The target is the bacterial PRD domain protein EF_0829/AHA_3910, represented by this sequence: MQLEDRLMILKEAGQIDEEVFTNVNKIIFMMKEEYNIELTEENGAMLVTHLSIALQRIKKGEIINQLDKEIFSQVKDNKFYKISEDIVNNIENLINVLIPFNEKVYIVMHLCALLEK

The starting antibody Fv, numbered sequentially along each chain, is: VH: QVQLQQSGPRLVRPSQTLSLTCAISGDSITNRFSSWSWIRQSPSRGLEWLGRTRYDGSLKNDYAVSVKSRITVNPDTSRNQFTLQLNSVTPEDTALYYCARRAVVRVGGTYTRRYYWGQGTLVTVSS VL: QSALTQPASVSGSPGQSITISCTGTSSNIGGYNHVNWYQQHPDKAPKVLLYEVSKRPSGVSSRFSGSKSGNTASLTISGLQAEDQADYHCSSHQIPEGWVFGGGTKLTVL

The predicted pose of the binder on its target:
């Protein structure tokens, strides 16, 4: 299964709309072009799924549960924390969406895990 | 600090292979935050991005659609260089060829983009 | 044909402001914020003036500014000086090709 097939499945299942589908594809392309991060089903399925659902949540105005403080502490100390924050900032600028702090932390966690591979 | 040194023949006959080398100093071809491109410039077509090599756990190449059937970019990690091979050239491939670096670097706590272009090699395709 | 359209030439007098446009499509300039501008003097390699639409590298004068609206990016040069006489190029991301360039604009300072 290709990563784009995963996005299509999420859209057909009604978990994301056309706008989020389009925006996630733009993000995948931006990460390849700007950061040399080529997302695949093997390395990126978890990140892409989480990002897709998070962007749909943000669009609907839904509030997620309180941030797990142990997760935040581990993410903050990761050597890839700063570059992952830069990636999230570029995502916000690319798609014109402000990502709430709690959503950012989980996205950064996935990026840190991806960059460690 | 980063330097790109280009080398290779300046005259190539039609139907042969154009081959250019770009040697890197001050950075590594396997730096995951850098990418290494070939770009050419001609009066008729202006600037054209041809292709690149980059590192994402392994060396990867991307090529422009216009040349993808004829181009190869070969990274060489032991010599810290990368080559352009363009097959089956015609006079329309006459151009000034550049190698170029694009990097994400950290400066003073923030991330920025750095760009360096080689000086260029004029390659003429002629009988 | 260049994927991005720039005027072939523009001119201005010292001290004036000029703007160079770069027009593409929703598949490049309209869809992405990775527009670069380059200055190229005769017999020299292009030099990056702006990246990511409006960001200036270290050492580039604040007289150079950039913006984007819809499918059109703009480079503005204020306080025009003789040394600004050069060719100016734009570039953008484009799906699926990666990077595309404009045809270039020759700026003449009168």
């Amino acid at each position: 299964m290709q990563l784009e097939d995963r996005l299509m499945i999420l859209k057909e299942a009604g978990q994301i709309d056309e706008e989020v589908f389009t925006n996630v594809n733009k993000i995948i392309f931006m990460m390849k072009e700007e950061y040399n991060i080529e997302l695949t089903e093997e390395n990126g399925a978890m990140l892409v799924t989480h990002l897709s659902i998070a962007l749909q949540r943000i669009k609907k105005g839904e509030i997620i549960n309180q941030l797990d403080k142990e997760i935040f502490s581990q993410v903050k100390d990761n050597k890839f924390y700063k570059i992952s924050e830069d990636i999230v900032n570029n995502i916000e600028n690319l798609i014109n969406v402000l990502i709430p702090f709690n959503e950012k932390v989980y996205i950064v966690m996935h990026l840190c895990a991806l960059l460690e591979k | 600090q980063v330097q790109l040194q280009q080398s290779g023949p300046r005259l190539v006959r039609p139907s042969q292979t154009l081959s250019l080398t770009c040697a890197i100093s001050g950075d590594s071809i396997t730096n995951r935050f850098s990418s290494w491109s070939w770009i050419r410039q001609s009066p008729s077509r202006g600037l054209e991005w041809l292709g690149r090599t980059r590192y994402d756990g392994s060396l990867k190449n991307d090529y422009a659609v216009s040349v993808k059937s004829r181009i190869t970019v070969n990274p060489d990690t032991s010599r810290n260089q990368f080559t352009l091979q363009l097959n089956s050239v015609t006079p329309e491939d006459t151009a000034l060829y550049y190698c170029a670096r694009r990097a994400v670097v950290r400066v003073g706590g923030t991330y920025t983009r750095r760009y360096y272009w080689g000086q260029g090699t004029l390659v003429t395709v002629s009988s | 044909q260049s994927a991005l359209t720039q005027p072939a030439s523009v001119s201005g007098s010292p001290g004036q402001s000029i703007t160079i446009s770069c027009t593409g499509t929703s598949s490049n300039i309209g869809g992405y914020n990775h527009v670069n501008w380059y200055q190229q003097h005769p017999d020299k390699a292009p030099k990056v003036l702006l990246y990511e639409v409006s960001k200036r590298p270290s050492g580039v004068s604040s007289r150079f500014s950039g913006s984007k609206s819809g499918n059109t990016a703009s480079l503005t040069i204020s306080g025009l000086q003789a040394e600004d006489q050069a060719d100016y190029h734009c570039s953008s991301h484009q799906i699926p090709e990666g990077w595309v360039f404009g045809g270039g604009t020759k700026l003449t300072v009168l």

All structures and changes in binding described here come from computation, not from measurement.

Trial 1 introduces VH p.Arg32Thr in CDR-H1 and is expected to reduce affinity. The backbone of VH Arg32 hydrogen-bonds to target Asn36, whereas the threonine variant cannot be placed reliably on the target. Threonine has the same backbone groups, so that bond alone does not explain the loss. The starting design is kept.

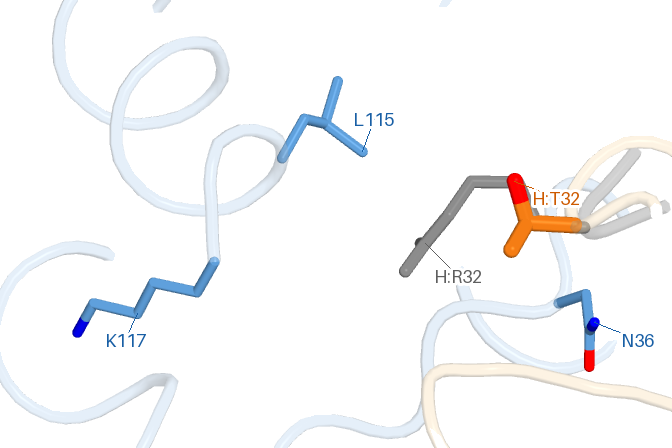
VH p.Arg32Thr, with the old side chain in gray, the new one in orange, and target Asn36, Leu115 and Lys117 in blue. Throughout, dashed lines are the polar contacts of just the one model drawn; the text counts only contacts that most of the models share.

Trial 2, VH p.Val104Ile in CDR-H3, is predicted to be beneficial. Both side chains rest against Tyr35 in a target helix, and the extra carbon of isoleucine may fill the space beside the ring more fully. Elsewhere, VH Arg106 gains contact with target Lys82, while VL His34 loses target Met30 and VL His93 loses target Glu34. This variant becomes the best design so far.

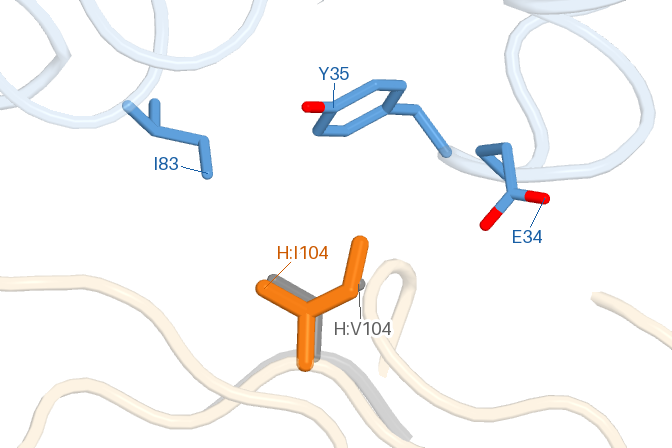
VH p.Val104Ile with target Glu34, Tyr35 and Ile83.

Trial 3 makes VH p.Tyr55Leu in CDR-H2 and is inferior by the score. The tyrosine only grazes target Asn36, and the leucine variant has no dependable binding geometry. So marginal a contact offers little explanation for the decline. Tyrosine stays.

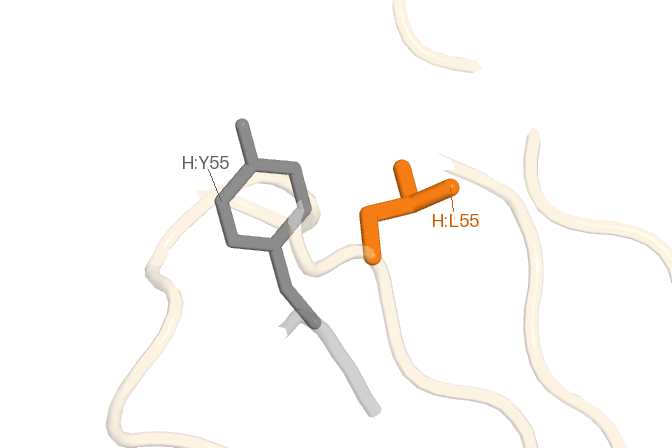
VH p.Tyr55Leu, with no target residue near enough to be drawn.

In trial 4, VH p.Arg102Glu in CDR-H3 is expected to reduce affinity sharply. The arginine lies against target Glu34, forms a salt bridge with it, and hydrogen-bonds to the backbone of target Glu33. The variant's placement is uncertain, but reversing the charge probably replaces attraction with repulsion at this acidic pair. The mutation is discarded.

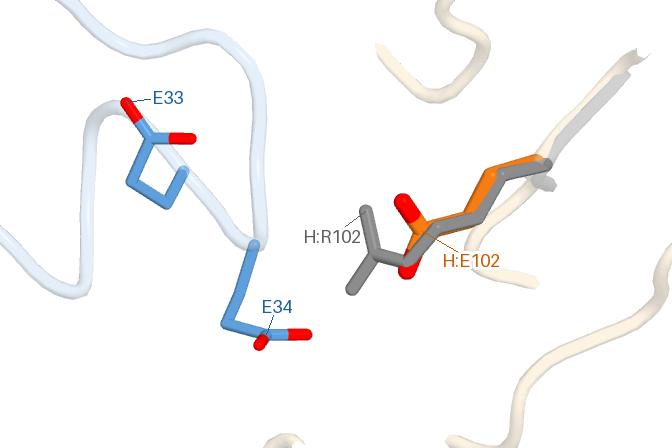
VH p.Arg102Glu, overlaid on the earlier design's pose, with target Glu33 and Glu34.

Trial 5, VL p.Glu52Arg in CDR-L2, is predicted to be strongly deleterious. VL Glu52 sits near the like charge of target Glu34, so arginine might seem the better partner, yet no reliable complex emerges. The contacts do not account for this. One possibility is that another bulky cation crowds a site already served by VH Arg102 and VH Arg113. Glutamate is retained.

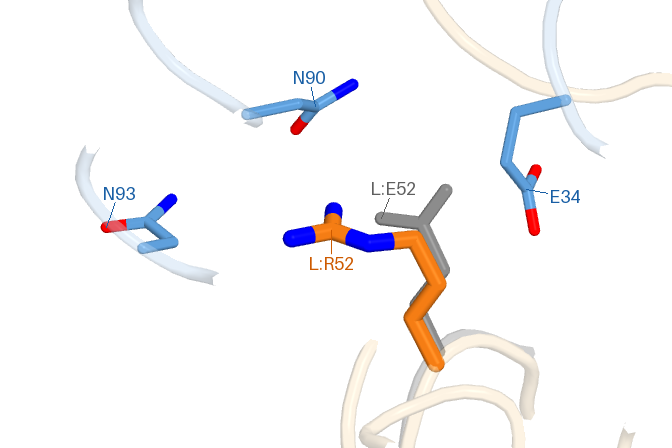
VL p.Glu52Arg, overlaid on the earlier design's pose, with target Glu34, Asn90 and Asn93.

Trial 6 tests VH p.Arg32Leu in CDR-H1 and is far inferior by the score. In the best design so far, the arginine leans on target Leu115 as well as bonding through its backbone to target Asn36. The leucine variant cannot be positioned with confidence, which suggests that hydrophobicity alone does not substitute for arginine's reach or charge. Arginine stays.

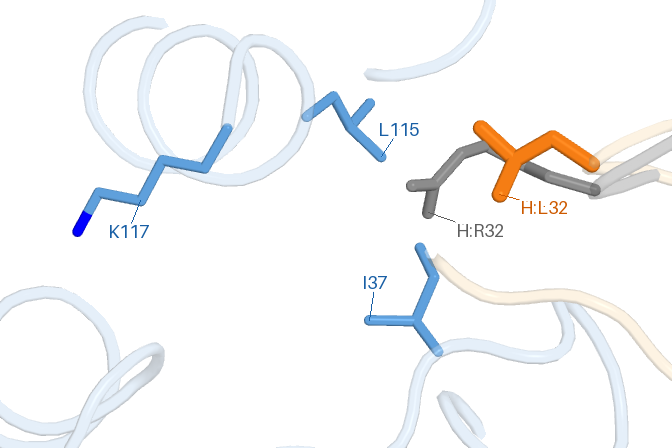
VH p.Arg32Leu with target Ile37, Leu115 and Lys117.

Trial 7, VH p.Tyr55Asn in CDR-H2, is predicted to be neutral. Asparagine, like tyrosine, only brushes target Asn36, while a hydrogen bond to target Glu34 passes from VL His34 to VL His93. Set beside the leucine result, this may mean that polarity matters more than size at VH position 55. The best design so far is unchanged.

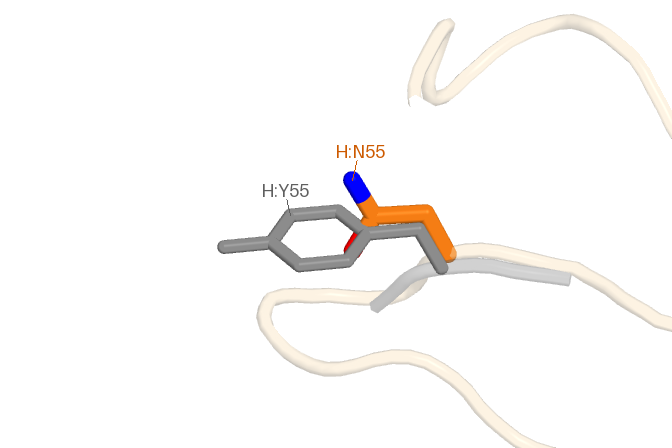
VH p.Tyr55Asn, with no target residue within drawing range.

In trial 8, VH p.Tyr111Arg in CDR-H3 is expected to reduce affinity greatly. The tyrosine nestles against target Lys82, Ile83 and Asp86 and hydrogen-bonds to the backbone of that isoleucine. The variant yields no trustworthy bound arrangement. Arginine could in principle pair with target Asp86, but it probably sacrifices the ring's packing and brings positive charge near target Lys82. It is not adopted.

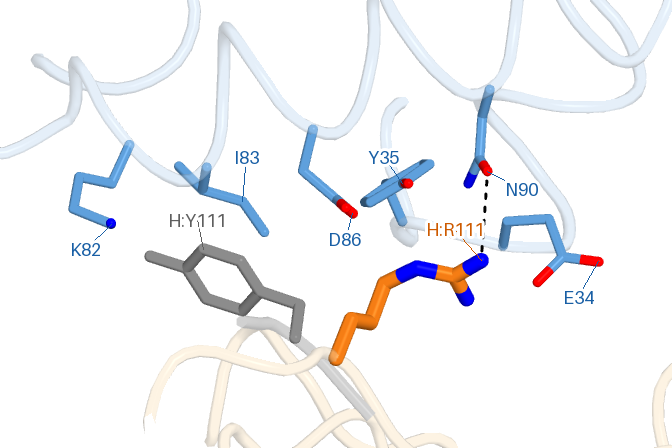
VH p.Tyr111Arg with target Glu34, Tyr35, Lys82, Ile83, Asp86 and Asn90.

Trial 9 combines VL p.His34Phe in CDR-L1 with VL p.Ile95Glu in CDR-L3 and is expected to enhance affinity greatly. The histidine touches and hydrogen-bonds to target Glu34. Phenylalanine gives up that bond but spreads across target Phe29, Met30 and Glu34, while VL Glu95 preserves isoleucine's contact with target Phe29. Hydrogen bonding to target Asn36 also shifts from VH Ser34 to VH Arg54 and VH Tyr55. Broader nonpolar packing on the helix is a plausible cause, although neither mutation is tested alone. Both are carried forward.

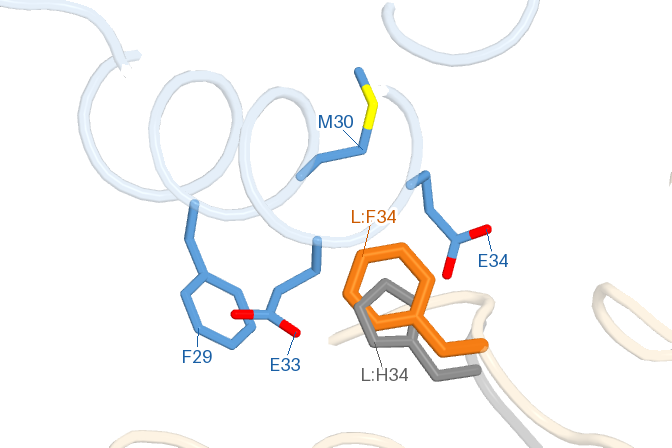
VL p.His34Phe with target Phe29, Met30, Glu33 and Glu34.

Trial 10 joins VH p.Gly109Asp in CDR-H3 with VL p.His93Leu and VL p.Glu95Asp in CDR-L3, and is superior by the score. VL Leu93 loses histidine's hydrogen bond to target Glu33 but stays against that residue and also reaches target Phe29, which VL Asp95 still contacts. VH Asp109, like the glycine, only skims target Lys82, though their charges are complementary. VH Phe33 gains contact with target Phe80, and the bonding to target Asn36 returns to VH Ser34. Packing and charge may both contribute, but their effects cannot be separated. All three mutations enter the best design so far.

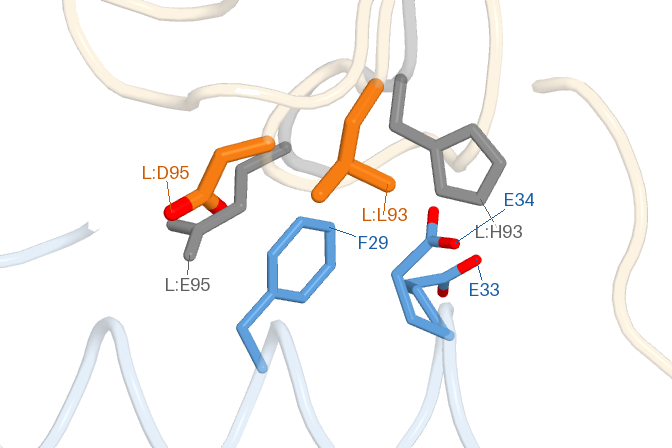
VL p.His93Leu and VL p.Glu95Asp with target Phe29, Glu33 and Glu34.

Trial 11, VL p.Asp95Glu in CDR-L3, is predicted to be neutral. Either acid rests on target Phe29, and the polar contacts of VH Arg102 and VH Arg113 rearrange without clear net effect. Side-chain length appears to matter little here, suggesting that the gain in trial 10 comes from one or both of its other mutations. Aspartate remains.

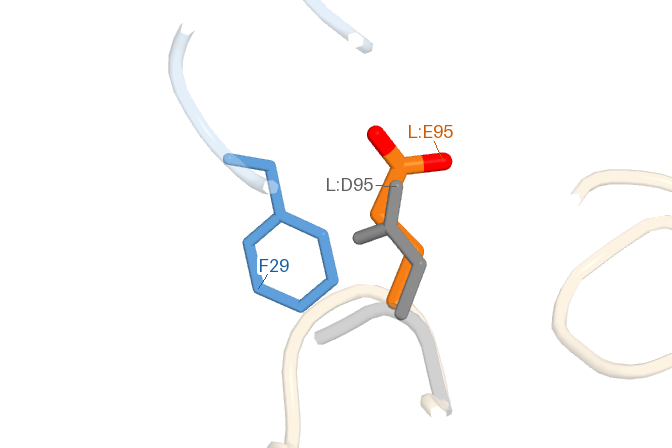
VL p.Asp95Glu with target Phe29.

Trial 12 applies VH p.Arg32Leu to the current background and is expected to reduce affinity. The backbone hydrogen bond to target Asn36 disappears, and leucine makes only glancing contact with target Asn36 and Phe80. VH Phe33 also parts from target Phe80, and VH Asp56 loses its bond to the backbone of target Glu38. The arginine, which is kept, may therefore help to seat CDR-H1 and the neighbouring loop.

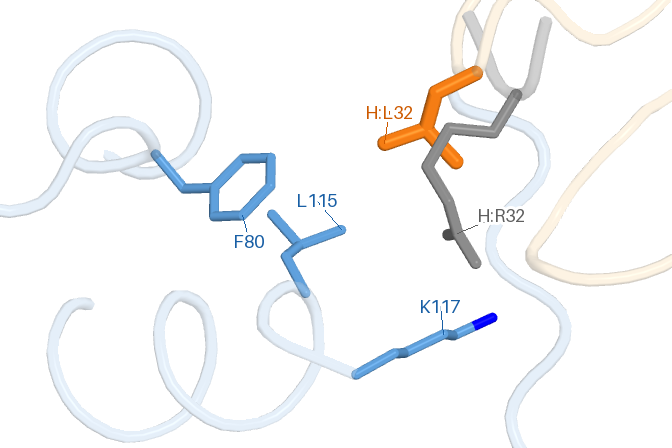
VH p.Arg32Leu with target Phe80, Leu115 and Lys117.

Trial 13 combines VH p.Arg32Tyr in CDR-H1, VL p.Gly31Gln in CDR-L1 and VL p.Leu93Lys in CDR-L3, and is predicted to be strongly deleterious. Beforehand, the backbones of VH Arg32 and VL Gly31 bond to target Asn36 and Lys26, respectively, and VL Leu93 lies against target Phe29 and Glu33. The variant's contacts are too uncertain to read. Losing the arginine, restricting a flexible glycine site or partly burying a charge could each be responsible. None of the three is kept.

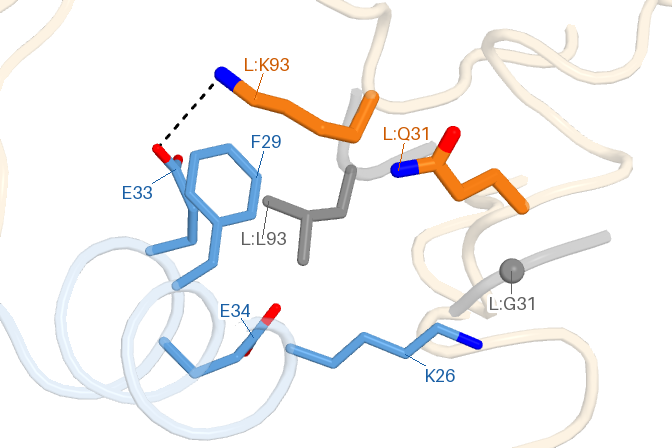
VL p.Leu93Lys and VL p.Gly31Gln with target Lys26, Phe29, Glu33 and Glu34.

In trial 14, VH p.Arg54Phe in CDR-H2 is expected to enhance affinity. The arginine contacts target Lys32 and Asn36 and forms a salt bridge with target Glu38, but its charge lies close to that of the lysine. Phenylalanine maintains the packing without either charge interaction, and VH Arg52 gains hydrogen bonds to target Asn36 and the backbone of target Lys32. Relief of repulsion and these new bonds apparently outweigh the lost salt bridge. The variant becomes the best design so far.

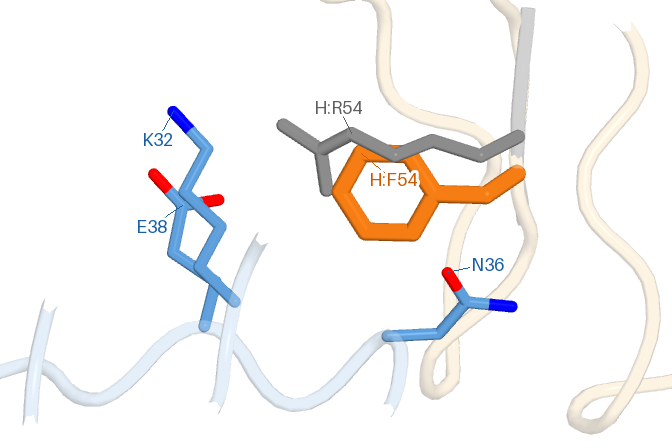
VH p.Arg54Phe with target Lys32, Asn36 and Glu38.

Trial 15, VH p.Arg52Leu in CDR-H2, is inferior by the score. The arginine lies against target Glu33 in a salt bridge, besides making the hydrogen bonds just described. Leucine holds no consistent contact with the target, presumably because it is shorter and its side chain cannot donate hydrogen bonds. Arginine is retained.

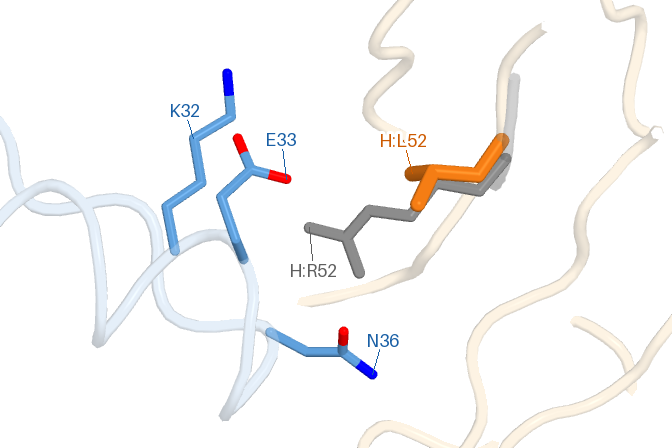
VH p.Arg52Leu with target Lys32, Glu33 and Asn36.

The best design overall is that of trial 14, which is far superior to the start by the score and has a confidently predicted interface. It carries p.Arg54Phe, p.Val104Ile and p.Gly109Asp in VH, and p.His34Phe, p.His93Leu and p.Ile95Asp in VL.

Its sequence is: VH: QVQLQQSGPRLVRPSQTLSLTCAISGDSITNRFSSWSWIRQSPSRGLEWLGRTFYDGSLKNDYAVSVKSRITVNPDTSRNQFTLQLNSVTPEDTALYYCARRAIVRVGDTYTRRYYWGQGTLVTVSS VL: QSALTQPASVSGSPGQSITISCTGTSSNIGGYNFVNWYQQHPDKAPKVLLYEVSKRPSGVSSRFSGSKSGNTASLTISGLQAEDQADYHCSSLQDPEGWVFGGGTKLTVL

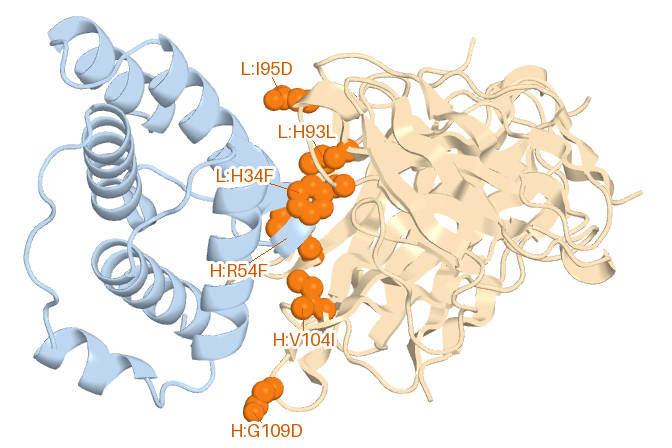
The whole final complex, with the target in pale blue, the binder in pale orange, and side chains that differ from the start as orange spheres.

The predictions favor a binder that meets target Glu33 and Glu34 with arginines, at VH positions 52, 102 and 113, and surrounds this charged center with nonpolar packing. They prefer isoleucine at VH 104 against target Tyr35, tyrosine at VH 111 against target Lys82 and Ile83, and an uncharged ring at VH 54 beside target Lys32. VL Phe34 and VL Leu93 cover the helical surface around target Phe29 and Met30, although these two, like VH Asp109, are supported only in combination with other mutations. Backbone hydrogen bonds from VH Arg32 and VH Ser34 to target Asn36, and from VL Gly31 to target Lys26, add to the interface. VL 95 accepts either acid, and VH 55 accepts tyrosine or asparagine.

The predictions disfavor an acid at VH 102, leucine at VH 52 or VH 55, arginine at VH 111 or VL 52, and threonine or leucine in place of VH Arg32. A nearby target acid is thus not sufficient reason for a positive charge, particularly where a target lysine or another binder arginine is also close.